Client: A phenylalanine on one of the target's helices faces a cluster of nanobody side chains. What surrounds it?

Consultant: Other hydrophobic residues, a few charged ones and neighbouring loops. The target is DNA polymerase III subunit beta from Sphingomonadales, possibly just one domain of it. All structures and binding effects here come from computation, not measurement.

Client: These are the sequences, each numbered sequentially along its chain.

Target: MDTQTVISRLRKNKRQLRAAGLREISLFGSTATGKQSDTSDVDLAVRLDDVANLDLFRFAALTEKVRHLLGTPVDIVVEPARNPRIQEQINRDRLRVF

Starting nanobody: QVQLQESGGGLVQAGGSLTLSCAVSGLTFSTYSMGWFRQAPGKEREFVAAISSRDGSTYYTDSVKGRFTISRDNAKNTVFLQMNSLKPEDTAVYYCAADRSRDYYESGGRADPDYWGQGTQVTVSS

Computed backbone of the complex, before any changes:
Amino acid sequence: MDTQTVISRLRKNKRQLRAAGLREISLFGSTATGKQSDTSDVDLAVRLDDVANLDLFRFAALTEKVRHLLGTPVDIVVEPARNPRIQEQINRDRLRVF
Amino acid sequence: QVQLQESGGGLVQAGGSLTLSCAVSGLTFSTYSMGWFRQAPGKEREFVAAISSRDGSTYYTDSVKGRFTISRDNAKNTVFLQMNSLKPEDTAVYYCAADRSRDYYESGGRADPDYWGQGTQVTVSS
Repeated sequence: MDTQTVISRLRKNKRQLRAAGLREISLFGSTATGKQSDTSDVDLAVRLDDVANLDLFRFAALTEKVRHLLGTPVDIVVEPARNPRIQEQINRDRLRVF
Repeated sequence: QVQLQESGGGLVQAGGSLTLSCAVSGLTFSTYSMGWFRQAPGKEREFVAAISSRDGSTYYTDSVKGRFTISRDNAKNTVFLQMNSLKPEDTAVYYCAADRSRDYYESGGRADPDYWGQGTQVTVSS
């Protein structure tokens, strides 16, 4: 899926995503740099309104909501990322959607 | 030796109902959040429903909201998925999963439950 299509779909659904607790969404990785293949997952970095109550299954439900809205597989990292190499990649590649 | 054993799958006509069960042994059940995932042929495994160990909150994928209900019985170490108003699109192998994450950061930052069951087939005919 091309970068502008991803951005457009996320912005179109900003209200619904904010209501689900997503304060900020950025692209990173190959979709952010325009080097994605047709089989690439879309890499998203998010900041949430409330990470204190985020468990694995609540995160899985959030991921599924975004996957449904985009119609393509996604990988979501909640910032700040626990893995510093992933956070460095996010900082380098970031394309902020909202 | 943790075991998650699903049961209750089968063939059902569209509009029908099934109840899936997942019996859990080898862990302290009340400390685990429990979830259901499904995998249709040729598709990635997808989240269906979960029930939190912390506060009993439930979460559902949008396509099953209002039709499916997750519940748990801590005395029987069992999680259930009541599936009503079944559609052919619900046809999949259903897996239960267990995770003892108290928050996302204890899970290592990616959605990979600690334990998976072997799965039970649900087939919904039109």

What would you expect from the replacement P113M in the binder's CDR3?

Consultant: Expect weaker binding, likely. Pro113 rests against the target's Leu56 and Phe57, the phenylalanine you noticed. With methionine, no reliable binding pose emerges. Losing proline's rigidity may unsettle the loop. The starting sequence remains our working design, the best so far.

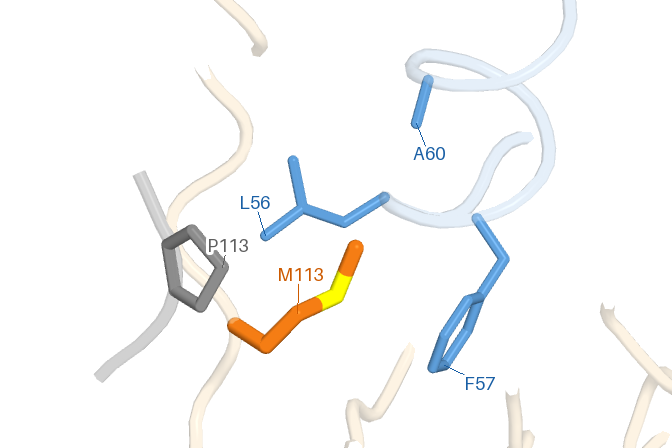
P113M beside target Leu56, Phe57 and Ala60, with the old side chain gray, the new one orange and target residues blue. In every panel, a dashed line is a polar contact in that particular model; the discussion ignores those that don't recur across predictions.

Client: Would S33V, in CDR1, help or hurt?

Consultant: Hurt, by the prediction. Ser33 lies against target Phe57, and the valine variant has no convincing placement on the target. A branched side chain may be too bulky so near the ring. Serine stays.

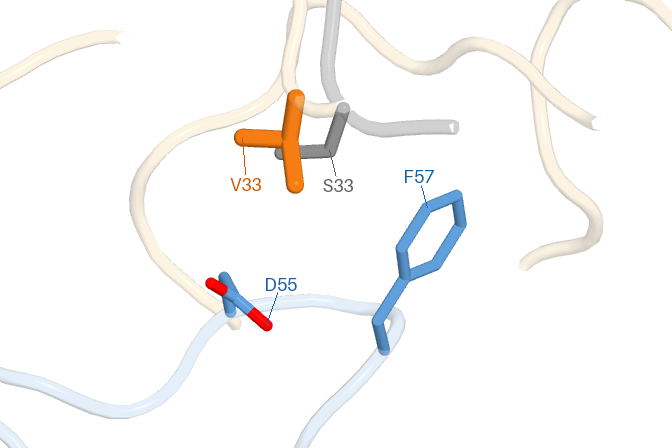
S33V with target Asp55 and Phe57.

Client: Does R110L, in CDR3, undermine what the working design does well?

Consultant: Yes, it is predicted to weaken binding. Arg110 only grazes target Leu56, yet leucine leaves the pose uncertain. So faint a contact doesn't explain the loss. We keep arginine.

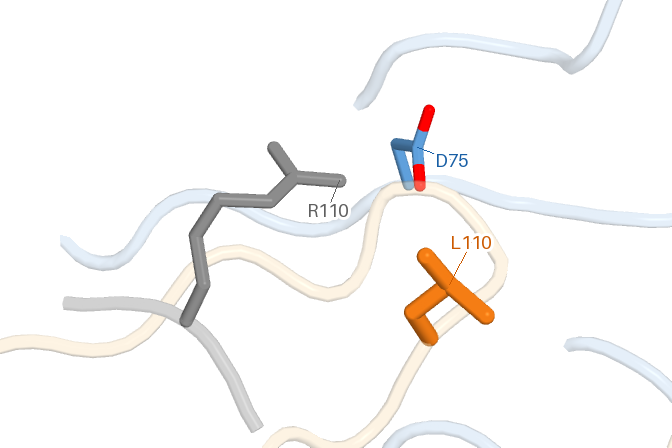
R110L laid onto the earlier design's pose, with target Asp75.

Client: Your verdict on S52I, in CDR2, together with P113M?

Consultant: Beneficial, as modelled. Ser52 hardly reaches target Asp55, whereas Ile52 presses against target Phe57, a good hydrophobic match. Met113 keeps proline's contacts with target Leu56 and Phe57, and binder Glu44 now meets target Pro73. Since P113M alone fares worse, isoleucine makes the difference here, though whether methionine adds anything is unknown. Both enter the working design.

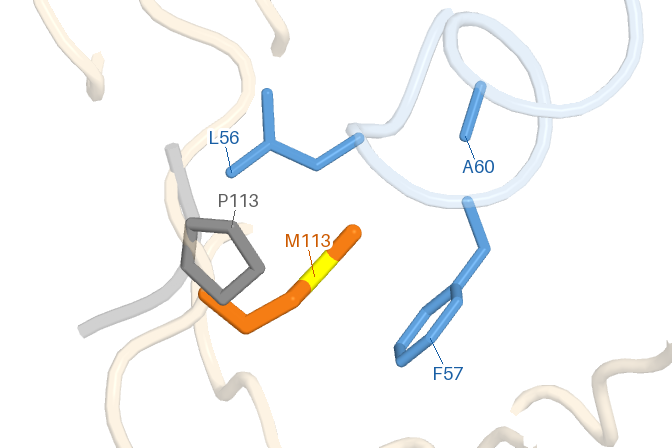
P113M with target Leu56, Phe57 and Ala60.

Client: Does the binder bind better with Y59M in CDR2 and D103N in CDR3?

Consultant: Yes, the prediction is better. Tyr59 leans on target Arg58 and hydrogen-bonds to it. Flexible Met59 gives up that bond but spreads across target Phe57, Arg58 and Ala61. Target Arg58 gains a salt bridge with binder Asp55 and a hydrogen bond with binder Ser57, although binder Arg54 now brings a like charge near it.

Asp103 merely brushes the target, while Asn103 hydrogen-bonds to the backbone of target Val51 and Ala52. Its amide can donate to carbonyls, which a charged aspartate cannot. This trial can't divide the credit, and both replacements carry forward.

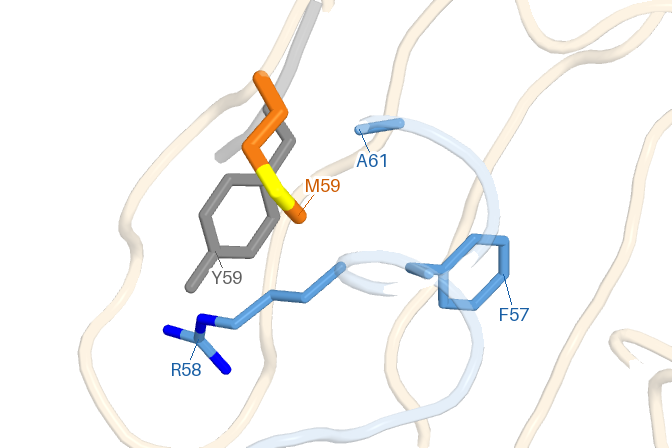
Y59M with target Phe57, Arg58 and Ala61.

Client: What would you expect from Y105W with E106D, both in CDR3?

Consultant: Expect roughly unchanged binding. Tyr105 sits against target Val51 and hydrogen-bonds to the backbone of target Val78, Glu79 and Pro80. Tryptophan loses those bonds but covers both valines and keeps the bond from its own backbone to target Arg82. Broader packing may offset the lost bonds. Either acid at 106 scarcely meets Arg82. Binder Phe47 also leaves target Glu64, and binder Arg54 moves away from target Arg58. The working design is unchanged.

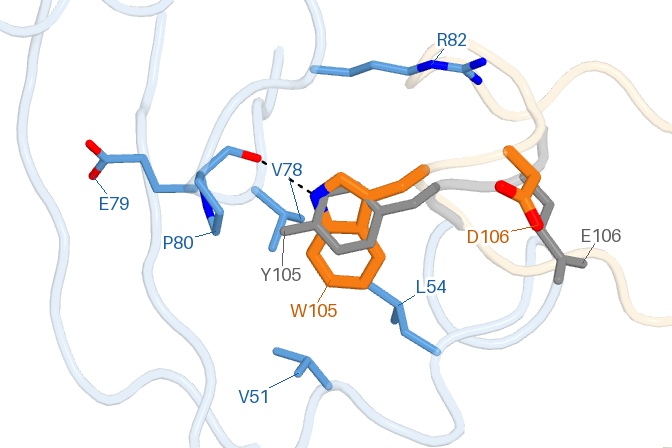
Y105W and E106D with target Val51, Leu54, Val78, Glu79, Pro80 and Arg82.

Client: Would S33G help or hurt?

Consultant: Help, according to the prediction. Glycine only skims target Phe57, where serine rests against it, and binder Ala97 loses its contact with the ring too. Lost contacts don't explain a gain, but given valine's result, I infer that the ring needs room here. Gly33 joins the working design.

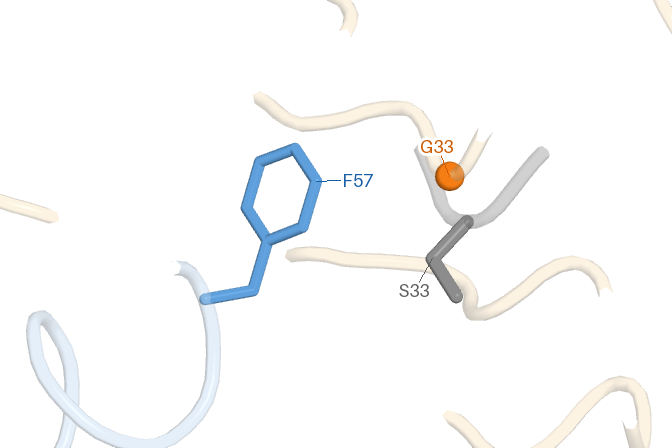
S33G with target Phe57.

Client: Does Y105L undermine the working design?

Consultant: Yes, predicted binding falls sharply. Leucine loses tyrosine's packing on target Val51 and its hydrogen bonds to the target backbone, leaving only a faint touch on target Arg82. Binder Asn103 also loses its bonds to target Val51 and Ala52. Since tryptophan is tolerated alongside E106D, a large aromatic ring may be what braces this stretch of CDR3. Tyrosine stays.

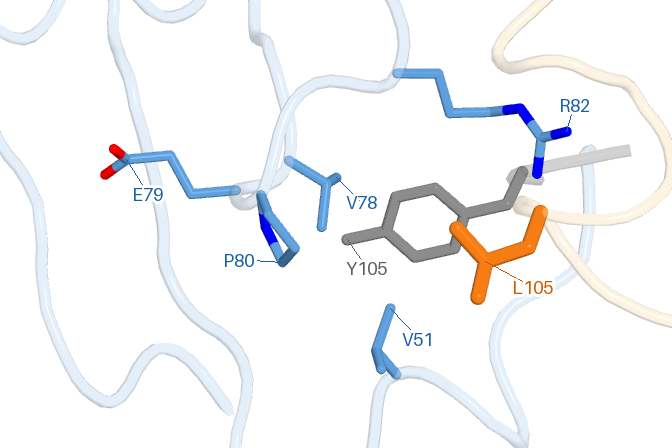
Y105L with target Val51, Val78, Glu79, Pro80 and Arg82.

Client: Verdict on D99E with S101R, in CDR3?

Consultant: Strongly detrimental in the prediction. Glu99 lies against target Leu56 and Phe57 just as Asp99 does. Ser101 glances off target Asp55, and arginine finds no lasting partner, despite the opposite charge on offer. The contacts don't account for the drop or show which replacement causes it. Neither is kept.

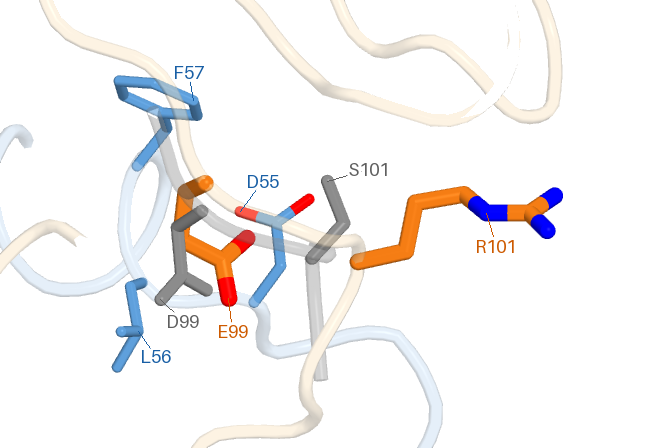
D99E and S101R with target Asp55, Leu56 and Phe57.

Client: Does the binder bind better with Y104H, also in CDR3?

Consultant: No, it is predicted to bind far worse. Tyr104 nestles among target Leu54, Phe59 and Val78, pairs backbone to backbone with Leu54, and hydrogen-bonds to the backbone of Val78. Histidine gives all that up and rests on target Leu56. Binder Tyr105 picks up Leu54 and Val78, and binder Ala97 regains target Phe57, but binder Asn103 loses its bonds and Glu46 its packing on target Glu64. The smaller, more polar ring probably suits this hydrophobic patch poorly. We keep tyrosine.

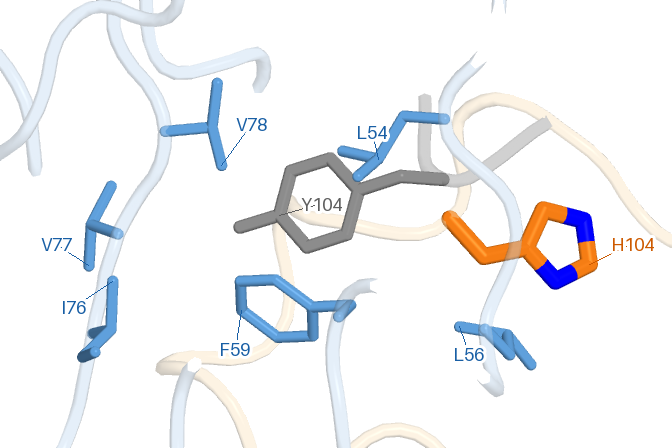
Y104H with target Leu54, Leu56, Phe59, Ile76, Val77 and Val78.

Client: What would you expect from I52L with Y104Q?

Consultant: Expect much weaker binding, probably. Leu52 keeps isoleucine's contact with target Phe57 and adds Arg58, though binder Ser57 loses its bond to that arginine. Gln104 abandons tyrosine's contacts and just brushes target Leu56 and Arg82. Binder Tyr105 again takes up target Leu54 and Val78, and binder Glu106 bonds to the backbone of target Arg82, while binder Asn103 lets go of target Ala52. The resemblance to the histidine trial makes me suspect position 104, but leucine isn't tested alone. Both are dropped.

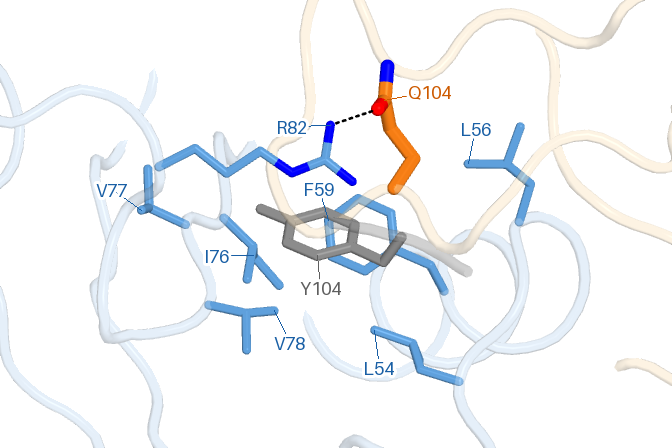
Y104Q with target Leu54, Leu56, Phe59, Ile76, Val77, Val78 and Arg82.

Client: Would A50L with S57A, both in CDR2, help or hurt?

Consultant: Hurt badly, as computed. Binder Ala50 sits against target Phe57, and binder Ser57 hydrogen-bonds to target Arg58. The variant has no dependable pose. Leucine may crowd the ring, and alanine has no hydroxyl to make that bond, so either could contribute. The working design stands.

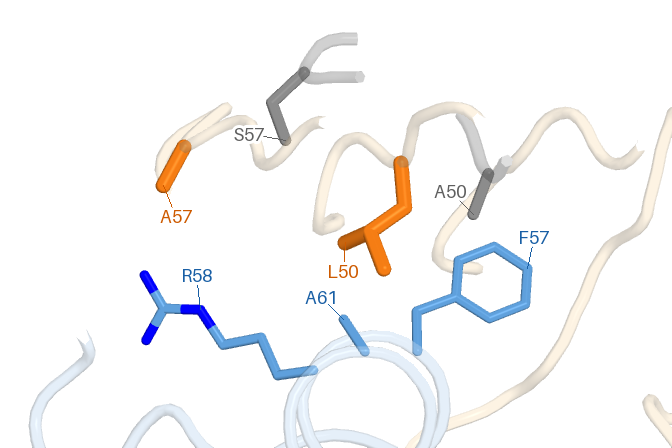
A50L and S57A with target Phe57, Arg58 and Ala61.

Client: Does S101D with D114E, in CDR3, undermine the working design?

Consultant: No, it builds on it, with stronger predicted binding. Asp101, like serine, only grazes target Asp55, and neither acid at 114 holds a target contact. Nearby, binder Arg102 gains a backbone-to-backbone hydrogen bond with target Leu56, while binder Asp99 loses its packing on that leucine. The benefit may be indirect, through the loop's shape, and neither replacement can claim it alone. Both go into the working design.

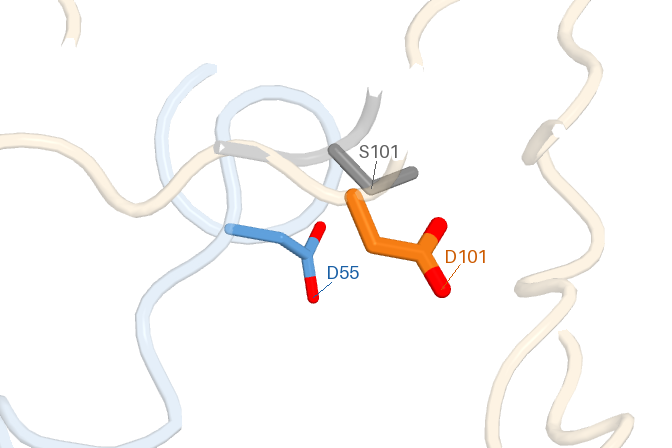
S101D with target Asp55.

Client: Verdict on R102H with Y104F?

Consultant: The prediction is highly detrimental. No trustworthy pose remains in which to follow Arg102's bond to target Leu56 or Tyr104's contacts. Phenylalanine lacks the hydroxyl that presumably bonds to the backbone of target Val78, and histidine might alter the loop, but their effects can't be separated. We keep neither.

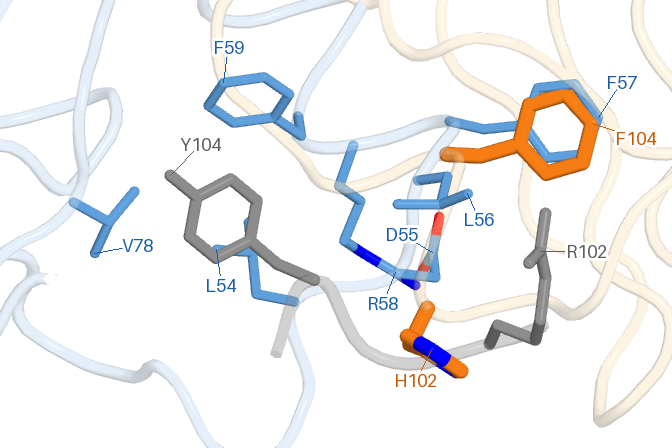
Y104F and R102H laid onto the earlier design's pose, with target Leu54, Asp55, Leu56, Phe57, Arg58, Phe59 and Val78.

Client: Does the binder bind better with N103R and Y104F?

Consultant: No, far worse in the prediction. Phe104 keeps the backbone pairing with target Leu54 and the hydrophobic packing, even adding target Leu56, but loses the bond to target Val78. Arg103 forfeits asparagine's bonds to target Val51 and Ala52 and only skims target Leu54 and Asp55. Binder Tyr105 loses its bonds to target Val78, Glu79 and Pro80 as well. I infer that packing alone isn't enough here, though either replacement could be disrupting the hydrogen bonds. Both are set aside.

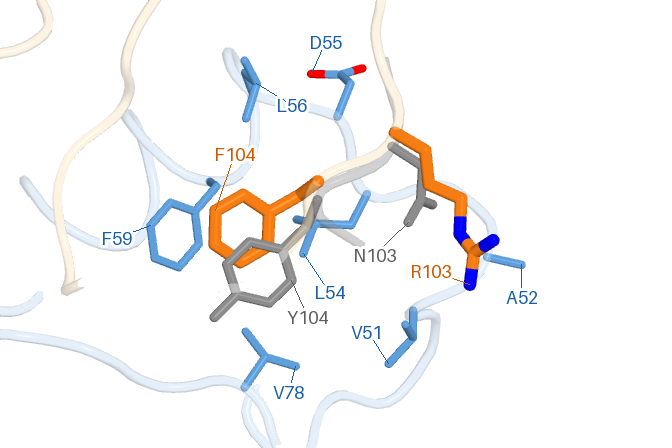
Y104F and N103R with target Val51, Ala52, Leu54, Asp55, Leu56, Phe59 and Val78.

Client: What would you expect from Y105V with E106Y?

Consultant: Expect far weaker binding, likely. The variant settles into no credible pose. Valine has neither the ring nor the reach with which Tyr105 engages target Val51 and the backbone from Val78 to Pro80. That echoes the leucine trial, although swapping Glu106, at the fringe of target Arg82, for a bulky ring may also matter. Neither is kept.

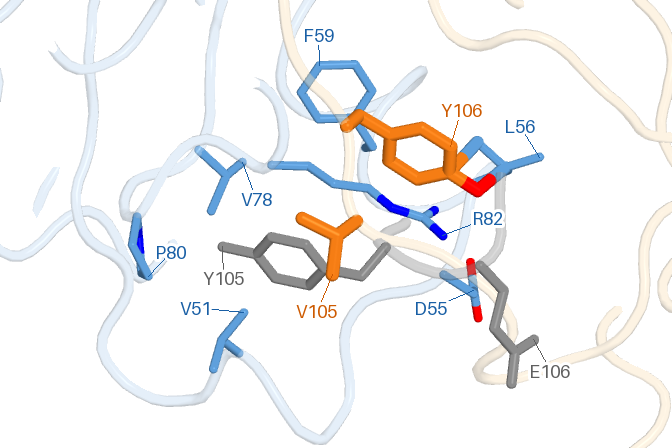
Y105V and E106Y with target Val51, Asp55, Leu56, Phe59, Val78, Pro80 and Arg82.

Client: Which design comes out best overall?

Consultant: The one carrying S33G, S52I, Y59M, S101D, D103N, P113M and D114E. It is predicted to bind far better than the start, with a confidently modelled interface.

Its sequence: QVQLQESGGGLVQAGGSLTLSCAVSGLTFSTYGMGWFRQAPGKEREFVAAIISRDGSTMYTDSVKGRFTISRDNAKNTVFLQMNSLKPEDTAVYYCAADRDRNYYESGGRADMEYWGQGTQVTVSS

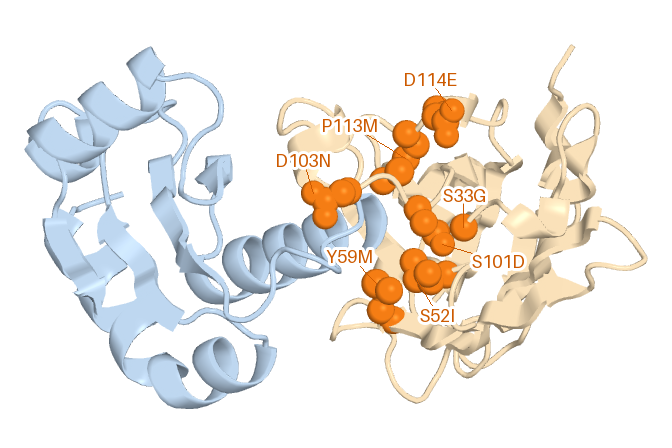
The whole final complex, with the target pale blue, the binder pale orange and side chains that differ from the start as orange spheres.

Client: So what does this target want from a binder?

Consultant: The predictions favor a hydrophobic cradle for target Phe57, formed by the binder's Phe37, Ile52, Met59 and Met113, with small residues at 33 and 50 apparently leaving room for the ring. Along the same target helix, binder Phe47 covers Ala60 and Ala61, and binder Ser57 hydrogen-bonds to Arg58. Binder Asp62 and Glu46 form salt bridges with target Lys65 and Arg67, though neither is varied in these trials.

In CDR3, they favor residues that combine packing with hydrogen bonds to the target's backbone: tyrosine at 104 against target Leu54, Phe59 and Val78, a large aromatic at 105 against target Val51, and asparagine at 103 bonding to target Val51 and Ala52. They argue against smaller or more polar residues at 104, aliphatic ones at 105, added bulk at 33 and probably 50, and assuming that a residue with little target contact, such as binder Arg110, is free to change.